Designing a minibinder against a DapH/DapD/GlmU-related protein

The starting design is a 93-residue minibinder that lays its first strand alongside a strand of the target, a bacterial DapH/DapD/GlmU-related protein, and rests its first helix on the neighboring surface. All structures here are predicted, and the effect of each substitution is inferred from those predictions rather than measured.

Target sequence, possibly one domain of the full protein: FIQQSPPVYIDFGRQVQVGKNVFINHNCTMMSAGGIVIEDDVQIGPQVTLTTTNHDFDDRFTLLCKPIHIKRNVWIGARALILPGVTVGENAVIAGGAVVTKDVEPNVVVGGSPARVLKRLD

Starting design: GQEVIFNLYKELDPDRTVDEYVEDMKNIVEAVAPKGSKVPVIVNLEGIGDYDKLSPEQKEFYKELIRKLRETLKDHKVKIEASSPKMLKELLQ

The two are predicted to dock like this:
């Protein structure tokens, strides 16, 4: 008998567009009601969560959705969390465990919770 | 091994075609699966709610989506899951 790895889980609401040469590791979750676009050459580490959804603080039956866009050649480290409405600029690196609350510039490494620039990559 | 689970909801994007959804799902499976591997693909229909409340157009959309997805991913193990036997019978015909 074979032990199964945790699945990649997609709540498929709007769109989850995935480019060429993309790798998605195990146990990732995508809450896609707001739309997710992942461009070419992106690598996504294990246990990453992309969530495009939130609930209104004053009305929990109201779902708020904002899209996520992962530009080309981005590397997302293990256990990172990408919040609704975030664009991650091309070639950026999201350090493991980061909580990305705002757009990420191209060509940087960000980390922490909330994530901030740790290093520039040119 | 690695599984992929797609939870489908009733509020799909009205501006997107069946073929566009199938292509997205195919690309996700390809991003998850190592080259040449076969992976389990679970399509969970519980999120679309009461099948009898779907319009005829919505029912046809899901039937065609499932049919094309199973054809497109024939090299994998596609399983359709729902809590309603009626829904499964209707959508898998």
């Amino acid at each position: 008998f074979i032990q199964q790895s945790p699945p990649v889980y997609i709540d498929f609401g709007r769109q989850v567009q995935v480019g060429k040469n993309v790798f998605i590791n195990h146990n990732c979750t995508m809450m896609s009601a707001g739309g997710i676009v992942i461009e070419d050459d992106v690598q996504i580490g294990p246990q990453v969560t992309l969530t495009t959804t939130n609930h209104d603080f004053d009305d929990r039956f109201t779902l708020l959705c904002k899209p996520i866009h992962i530009k080309r050649n981005v590397w997302i480290g293990a256990r990172a969390l990408i919040l609704p409405g975030v664009t991650v600029g091309e070639n950026a690196v999201i350090a493991g465990g980061a909580v990305v609350t705002k757009d990420v510039e191209p060509n940087v490494v960000v980390g922490g919770s909330p994530a901030r620039v740790l290093k520039r990559l040119d | 091994g690695q599984e992929v689970i797609f939870n489908l909801y009733k509020e799909l994007d009205p501006d997107r075609t069946v073929d566009e959804y199938v292509e997205d799902m195919k690309n996700i499976v390809e991003a998850v699966a190592p080259k040449g591997s076969k992976v389990p693909v679970i399509v969970n229909l519980e999120g679309i709610g009461d099948y009898d409340k779907l319009s005829p157009e919505q029912k046809e959309f899901y039937k065609e989506l499932i049919r094309k997805l199973r054809e497109t991913l024939k090299d994998h193990k596609v399983k359709i899951e729902a809590s309603s036997p009626k829904m499964l019978k209707e959508l898998l015909q």

Binder residues E3, I5 and N7 pair with the target through backbone hydrogen bonds to V8, I10 and F12. The binder loop that follows runs past target D11, R14 and Q15. From the helix, binder Y21, M25, I28, A31 and V32 cover a hydrophobic stretch made up of target V8, I10, F12, V16, V22 and I24, while binder D24 and N27 lie against target V16 to V18.

The first design makes the substitution N7R in the binder's pairing strand. Besides its backbone bonds to target I10 and F12, N7 packs against target Y9 and D11 and hydrogen bonds to both. The change is computed to be favorable, and N7R is carried forward in the best design so far. Arginine keeps the backbone pairing and the packing but gives up the hydrogen bonds to Y9 and D11. No salt bridge appears in this model, though a positive charge near the acidic D11 is a plausible source of the gain.

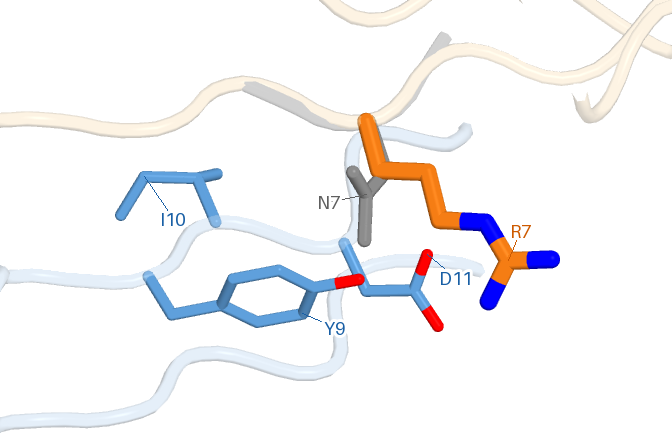
N7R beside target Y9, I10 and D11, with the old side chain in gray, the new one in orange and target residues in blue. In every panel, a dashed line is a polar contact in that particular model; the text goes by what most predictions agree on, which may be fewer bonds.

Next comes A31I, in the binder's first helix, where the alanine sits against target V22 and I24 and makes a backbone hydrogen bond to I24. This is computed to be strongly unfavorable. Isoleucine reaches further, touching target V18 and F23 as well, but the backbone bond disappears. Binder I28 also loses target I10, and binder V32 loses target I24, although binder Q2 gains a hydrogen bond to target H26. The branched side chain probably props the helix away from a surface that alanine lets it approach closely.

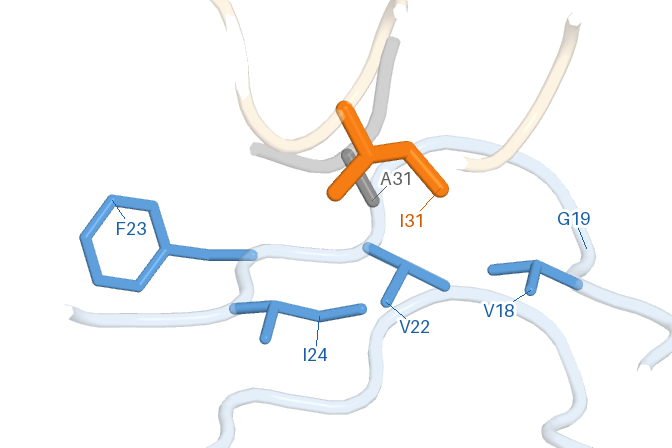
A31I with target V18, G19, V22, F23 and I24.

R7G removes the binder side chain that lies across target Y9 and D11. Against the best design so far, the result is computed to be unfavorable. The backbone bonds to target I10 and F12 survive, but the packing is gone, which suggests that strand pairing is only part of what this position supplies. Glycine's flexibility may also make the strand less stable.

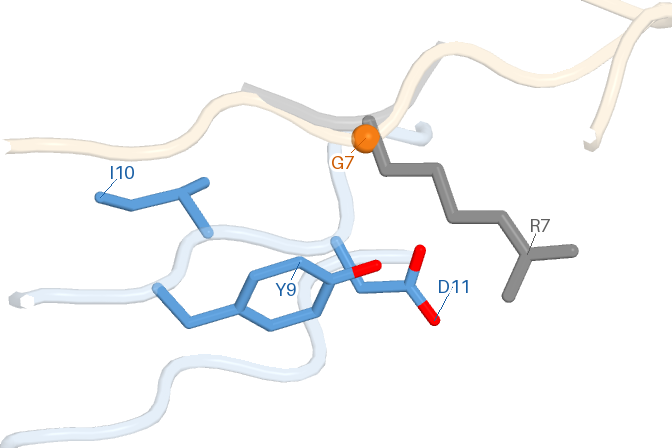
R7G with target Y9, I10 and D11.

R7E reverses the charge at the same position, again replacing the arginine that rests on target Y9 and D11. The reversal is computed to be unfavorable. Glutamate holds the backbone pairing and still touches Y9, but no longer packs against D11. Repulsion between the two carboxylates is a likely explanation.

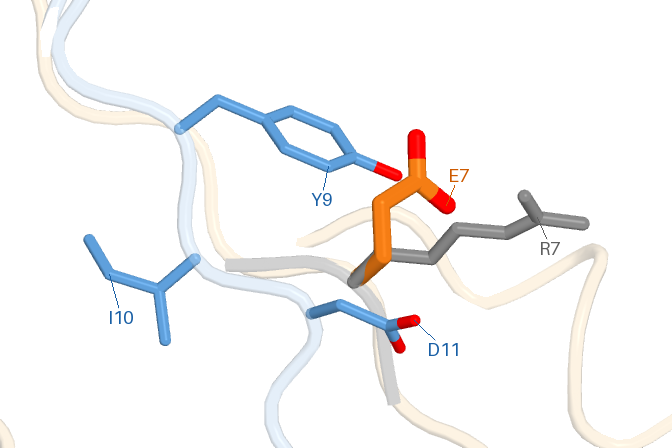
R7E with target Y9, I10 and D11.

With R7M, a long, uncharged side chain takes the place of the arginine over target Y9 and D11. It too is computed to be unfavorable. Methionine reproduces both the packing and the backbone bonds, while elsewhere binder Y21 gains contact with target R14 and binder D24 loses target F12. Since the local contacts are so similar, the missing positive charge is the most natural suspect.

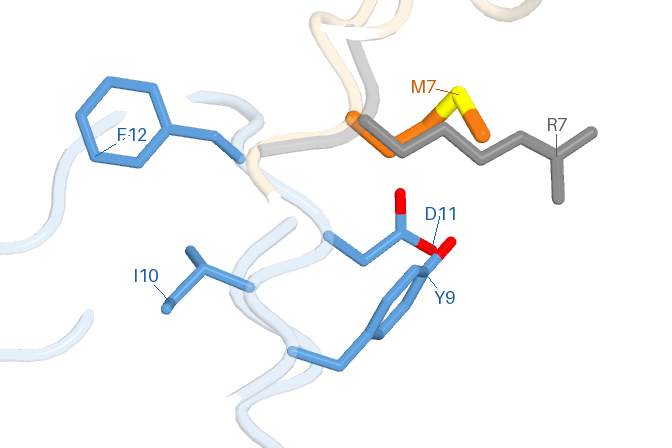
R7M with target Y9, I10, D11 and F12.

A31Y puts an aromatic ring in place of the binder alanine that nestles against target V22 and I24. The substitution is computed to be highly unfavorable. The prediction no longer settles on a reliable placement for the binder, so no new contacts can be read from it. Taken with the isoleucine result, this suggests that there is little room between the helix and the target here.

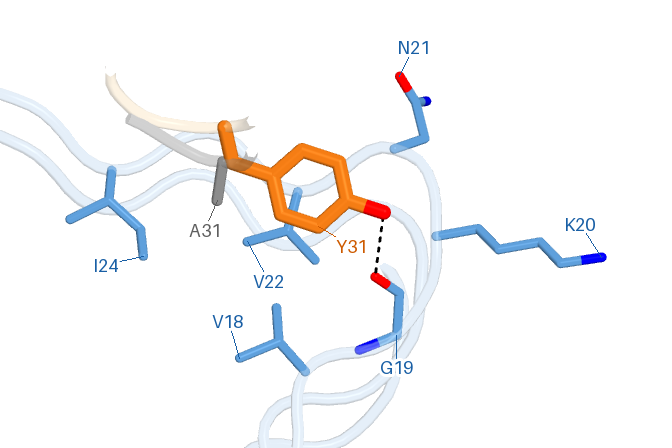
A31Y with target V18, G19, K20, N21, V22 and I24.

F6Y adds a hydroxyl to a ring on the binder's strand that packs against target I10 and F12. The addition is computed to be unfavorable. Tyrosine touches the same residues, but its surroundings shift: binder Y9 trades its hydrogen bond and packing with target D11 for a backbone bond to target F12, and binder D24 loses contact with F12. A polar group may be hard to accommodate in this hydrophobic spot, with the adjacent loop adjusting as a result.

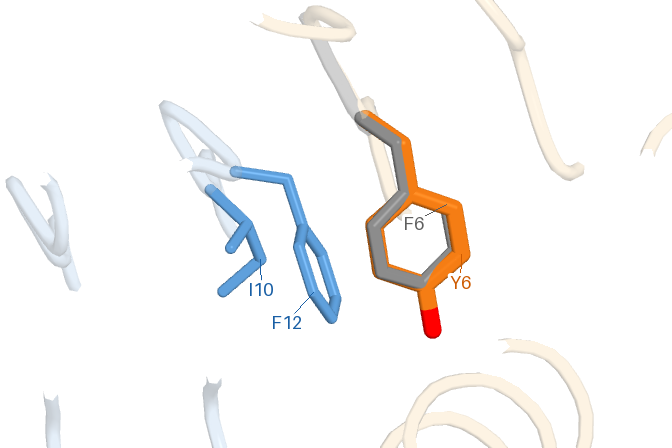
F6Y with target I10 and F12.

In the loop after the strand, L12S replaces a binder leucine that only grazes target F12 and G13. The effect is computed to be about neutral, and the best design so far keeps its leucine. Serine makes no consistent contact with the target, and binder F6 loses its contact with target F12 at no evident cost. The leucine seems to contribute little to the interface in this design.

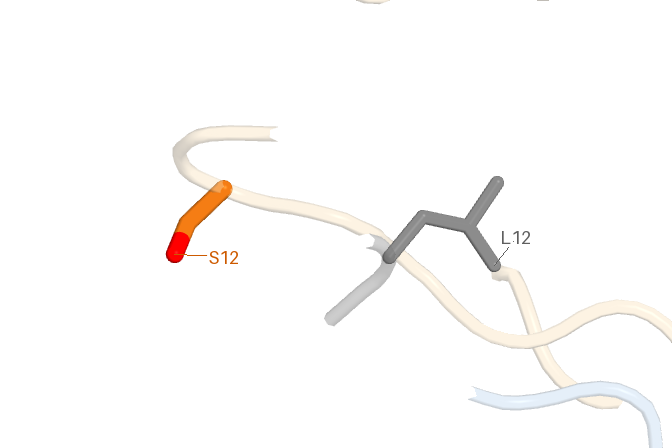
L12S, with the old binder laid onto the new pose and no target residue close enough to be drawn.

G1L adds a side chain at the binder's N-terminus, which in the best design so far just brushes target Q4 and S5. This design is computed to be unfavorable. The leucine forms a backbone hydrogen bond to target Q3 but finds nothing to pack against, and binder D24 loses target F12. The contacts give no clear reason for the decline, although a hydrophobic group has little to gain beside this polar stretch.

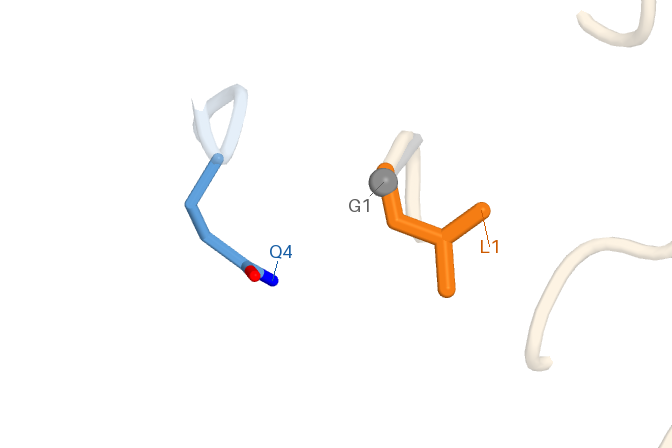
G1L with target Q4.

R7L tries a branched hydrophobic residue in place of the binder arginine that covers target Y9 and D11. The exchange is computed to be unfavorable. Leucine retains the backbone bonds but packs against neither residue. Binder F6 also loses target F12, and binder Y21 loses a hydrogen bond to the backbone of target G13. Leucine appears to lack both the reach and the charge that suit this site.

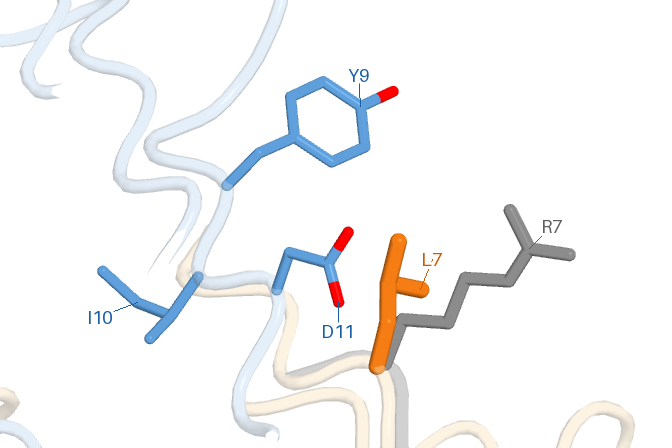
R7L with target Y9, I10 and D11.

D13W changes a binder loop aspartate that packs against target R14 and forms a salt bridge with it. The substitution is computed to be favorable, so the best design so far becomes N7R/D13W. Tryptophan lies against target G13 and R14, and the nearby binder D15 now makes a salt bridge to R14. The loop therefore seems to gain a broad packing surface without giving up its charge pairing. An indole ring is well suited to lying along an arginine or over the exposed backbone of a glycine.

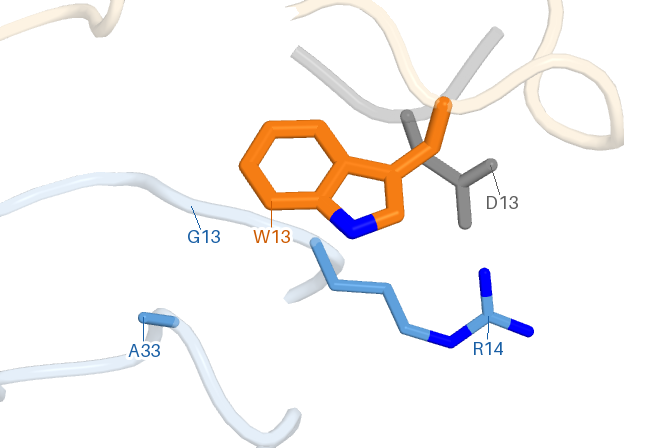
D13W with target G13, R14 and A33.

N27F is made on this new background. In the binder's helix, N27 packs against target V18 and hydrogen bonds to its backbone. The outcome is computed to be strongly unfavorable. No trustworthy arrangement of the complex emerges, so the cause can only be guessed. Phenylalanine cannot make the side-chain hydrogen bond, and its ring may be too large for a place where the helix runs close to the target.

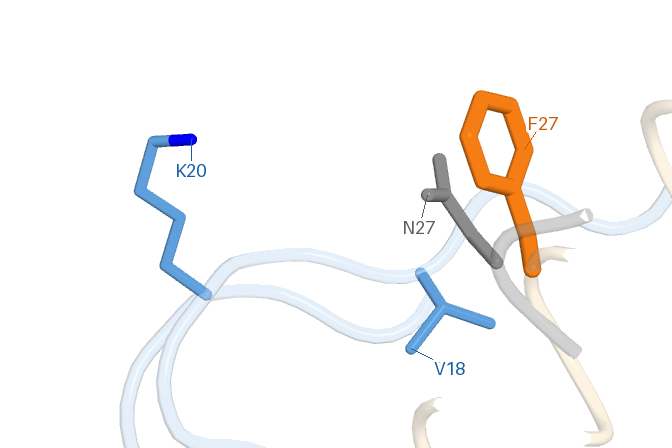
N27F with target V18 and K20.

R7E is then tested with W13 present. In this background, binder R7 packs against target Y9 and D11 and also forms a salt bridge with D11. Once again, the swap is computed to be unfavorable. This time glutamate keeps the packing on both residues along with the backbone pairing, but the salt bridge is lost, as is the hydrogen bond from binder Y21 to the backbone of target G13. A decline with the packing intact strengthens the inference that charge matters at position 7.

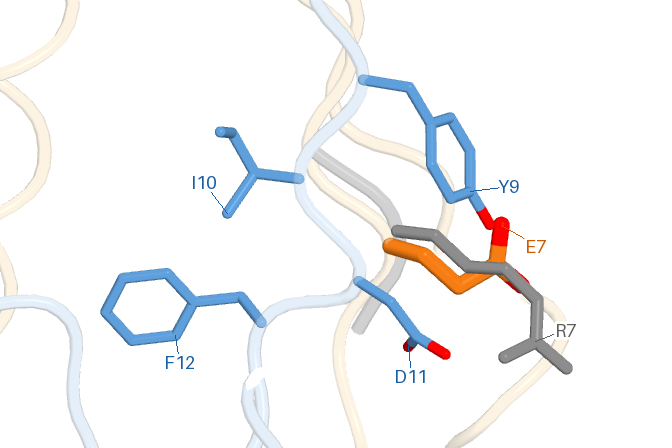
R7E in the design carrying W13, with target Y9, I10, D11 and F12.

Y9L alters the binder's own Y9, a loop residue that hydrogen bonds to target D11 and packs against target D11, F12 and G13. Leucine here is computed to be unfavorable. It keeps that packing and adds a backbone bond to F12, but cannot hydrogen bond to the D11 carboxylate. Binder R16 also loses its bond to the backbone of target R14, while binder D24 gains contact with target Q17. The tyrosine hydroxyl is probably worth keeping, a reading consistent with F6Y, where the same bond to D11 is lost.

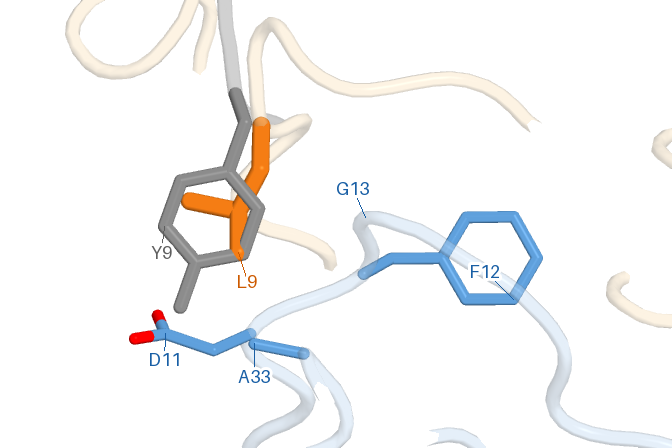
Y9L with target D11, F12, G13 and A33.

D15E lengthens by one methylene the binder side chain that forms a salt bridge with target R14. Though conservative, the change is computed to be unfavorable. The salt bridge persists and binder D24 gains target Q17, but binder W13 comes away from target G13 and R14, and binder R16 loses its bond to the R14 backbone. Charge alone is evidently not enough: the shorter aspartate may hold R14 and the loop in an arrangement that lets the tryptophan pack.

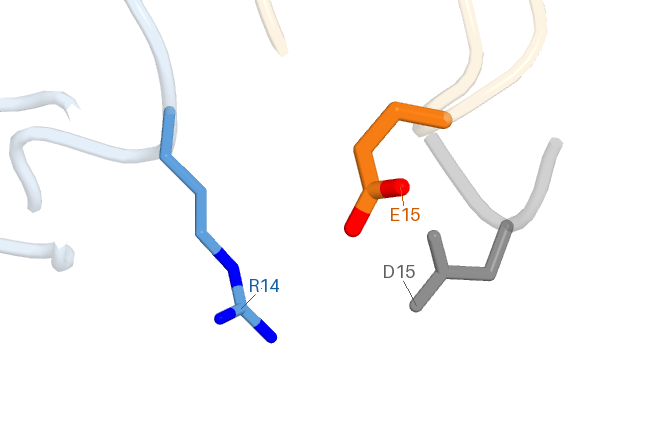
D15E with target R14, with the old binder laid onto the new pose.

D15N keeps the size of that same aspartate, the salt-bridge partner of target R14, and removes its charge. This is computed to be unfavorable as well. Asparagine makes only marginal contact with R14, and the W13 packing and the R16 bond are lost as before. New contacts from binder L12 to target F12 and G13, and from binder D24 to target Q17, do not compensate. Together, the two variants suggest that the loop needs both the length and the charge of aspartate.

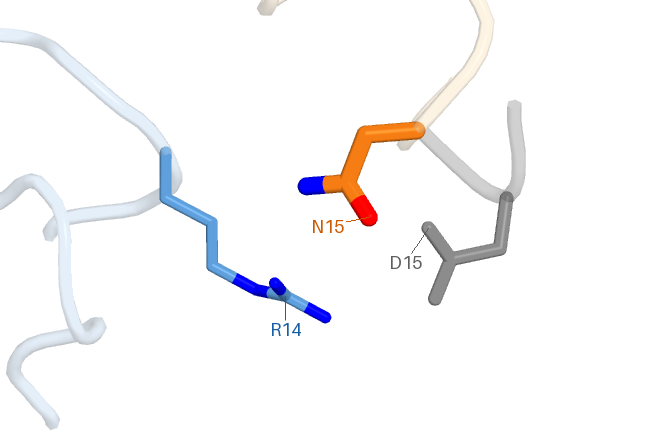
D15N with target R14.

The best design overall is N7R/D13W. It is computed to be far more favorable than the starting design, and its interface is predicted with confidence.

Final design: GQEVIFRLYKELWPDRTVDEYVEDMKNIVEAVAPKGSKVPVIVNLEGIGDYDKLSPEQKEFYKELIRKLRETLKDHKVKIEASSPKMLKELLQ

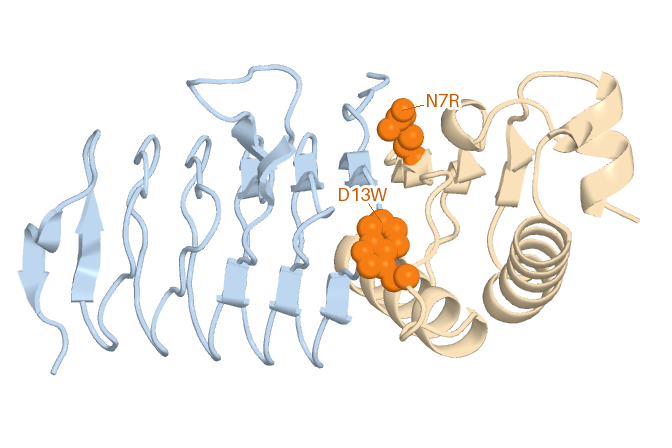
The whole final complex, with the target in pale blue, the binder in pale orange and the side chains that differ from the start as orange spheres.

For this target, the predictions favor a binder that pairs a strand with target V8, I10 and F12 and lays a helix closely over the adjoining hydrophobic surface, here through binder Y21, M25, I28, A31 and V32. Along the strand, they favor phenylalanine over tyrosine at binder position 6, against target I10. At position 7, facing target Y9 and D11, they favor arginine over the acidic, hydrophobic and glycine alternatives tried. In the loop, the preferred side chains are a tyrosine at position 9 to hydrogen bond with target D11, a tryptophan at 13 to cover target G13 and R14, and an aspartate at 15 to pair with R14. Position 12 tolerates serine, while position 1 does better as glycine than as leucine. Above all, the predictions argue against added bulk where the helix meets target V18, V22 and I24: they favor keeping a small, hydrogen-bonding asparagine at position 27 and an alanine at 31.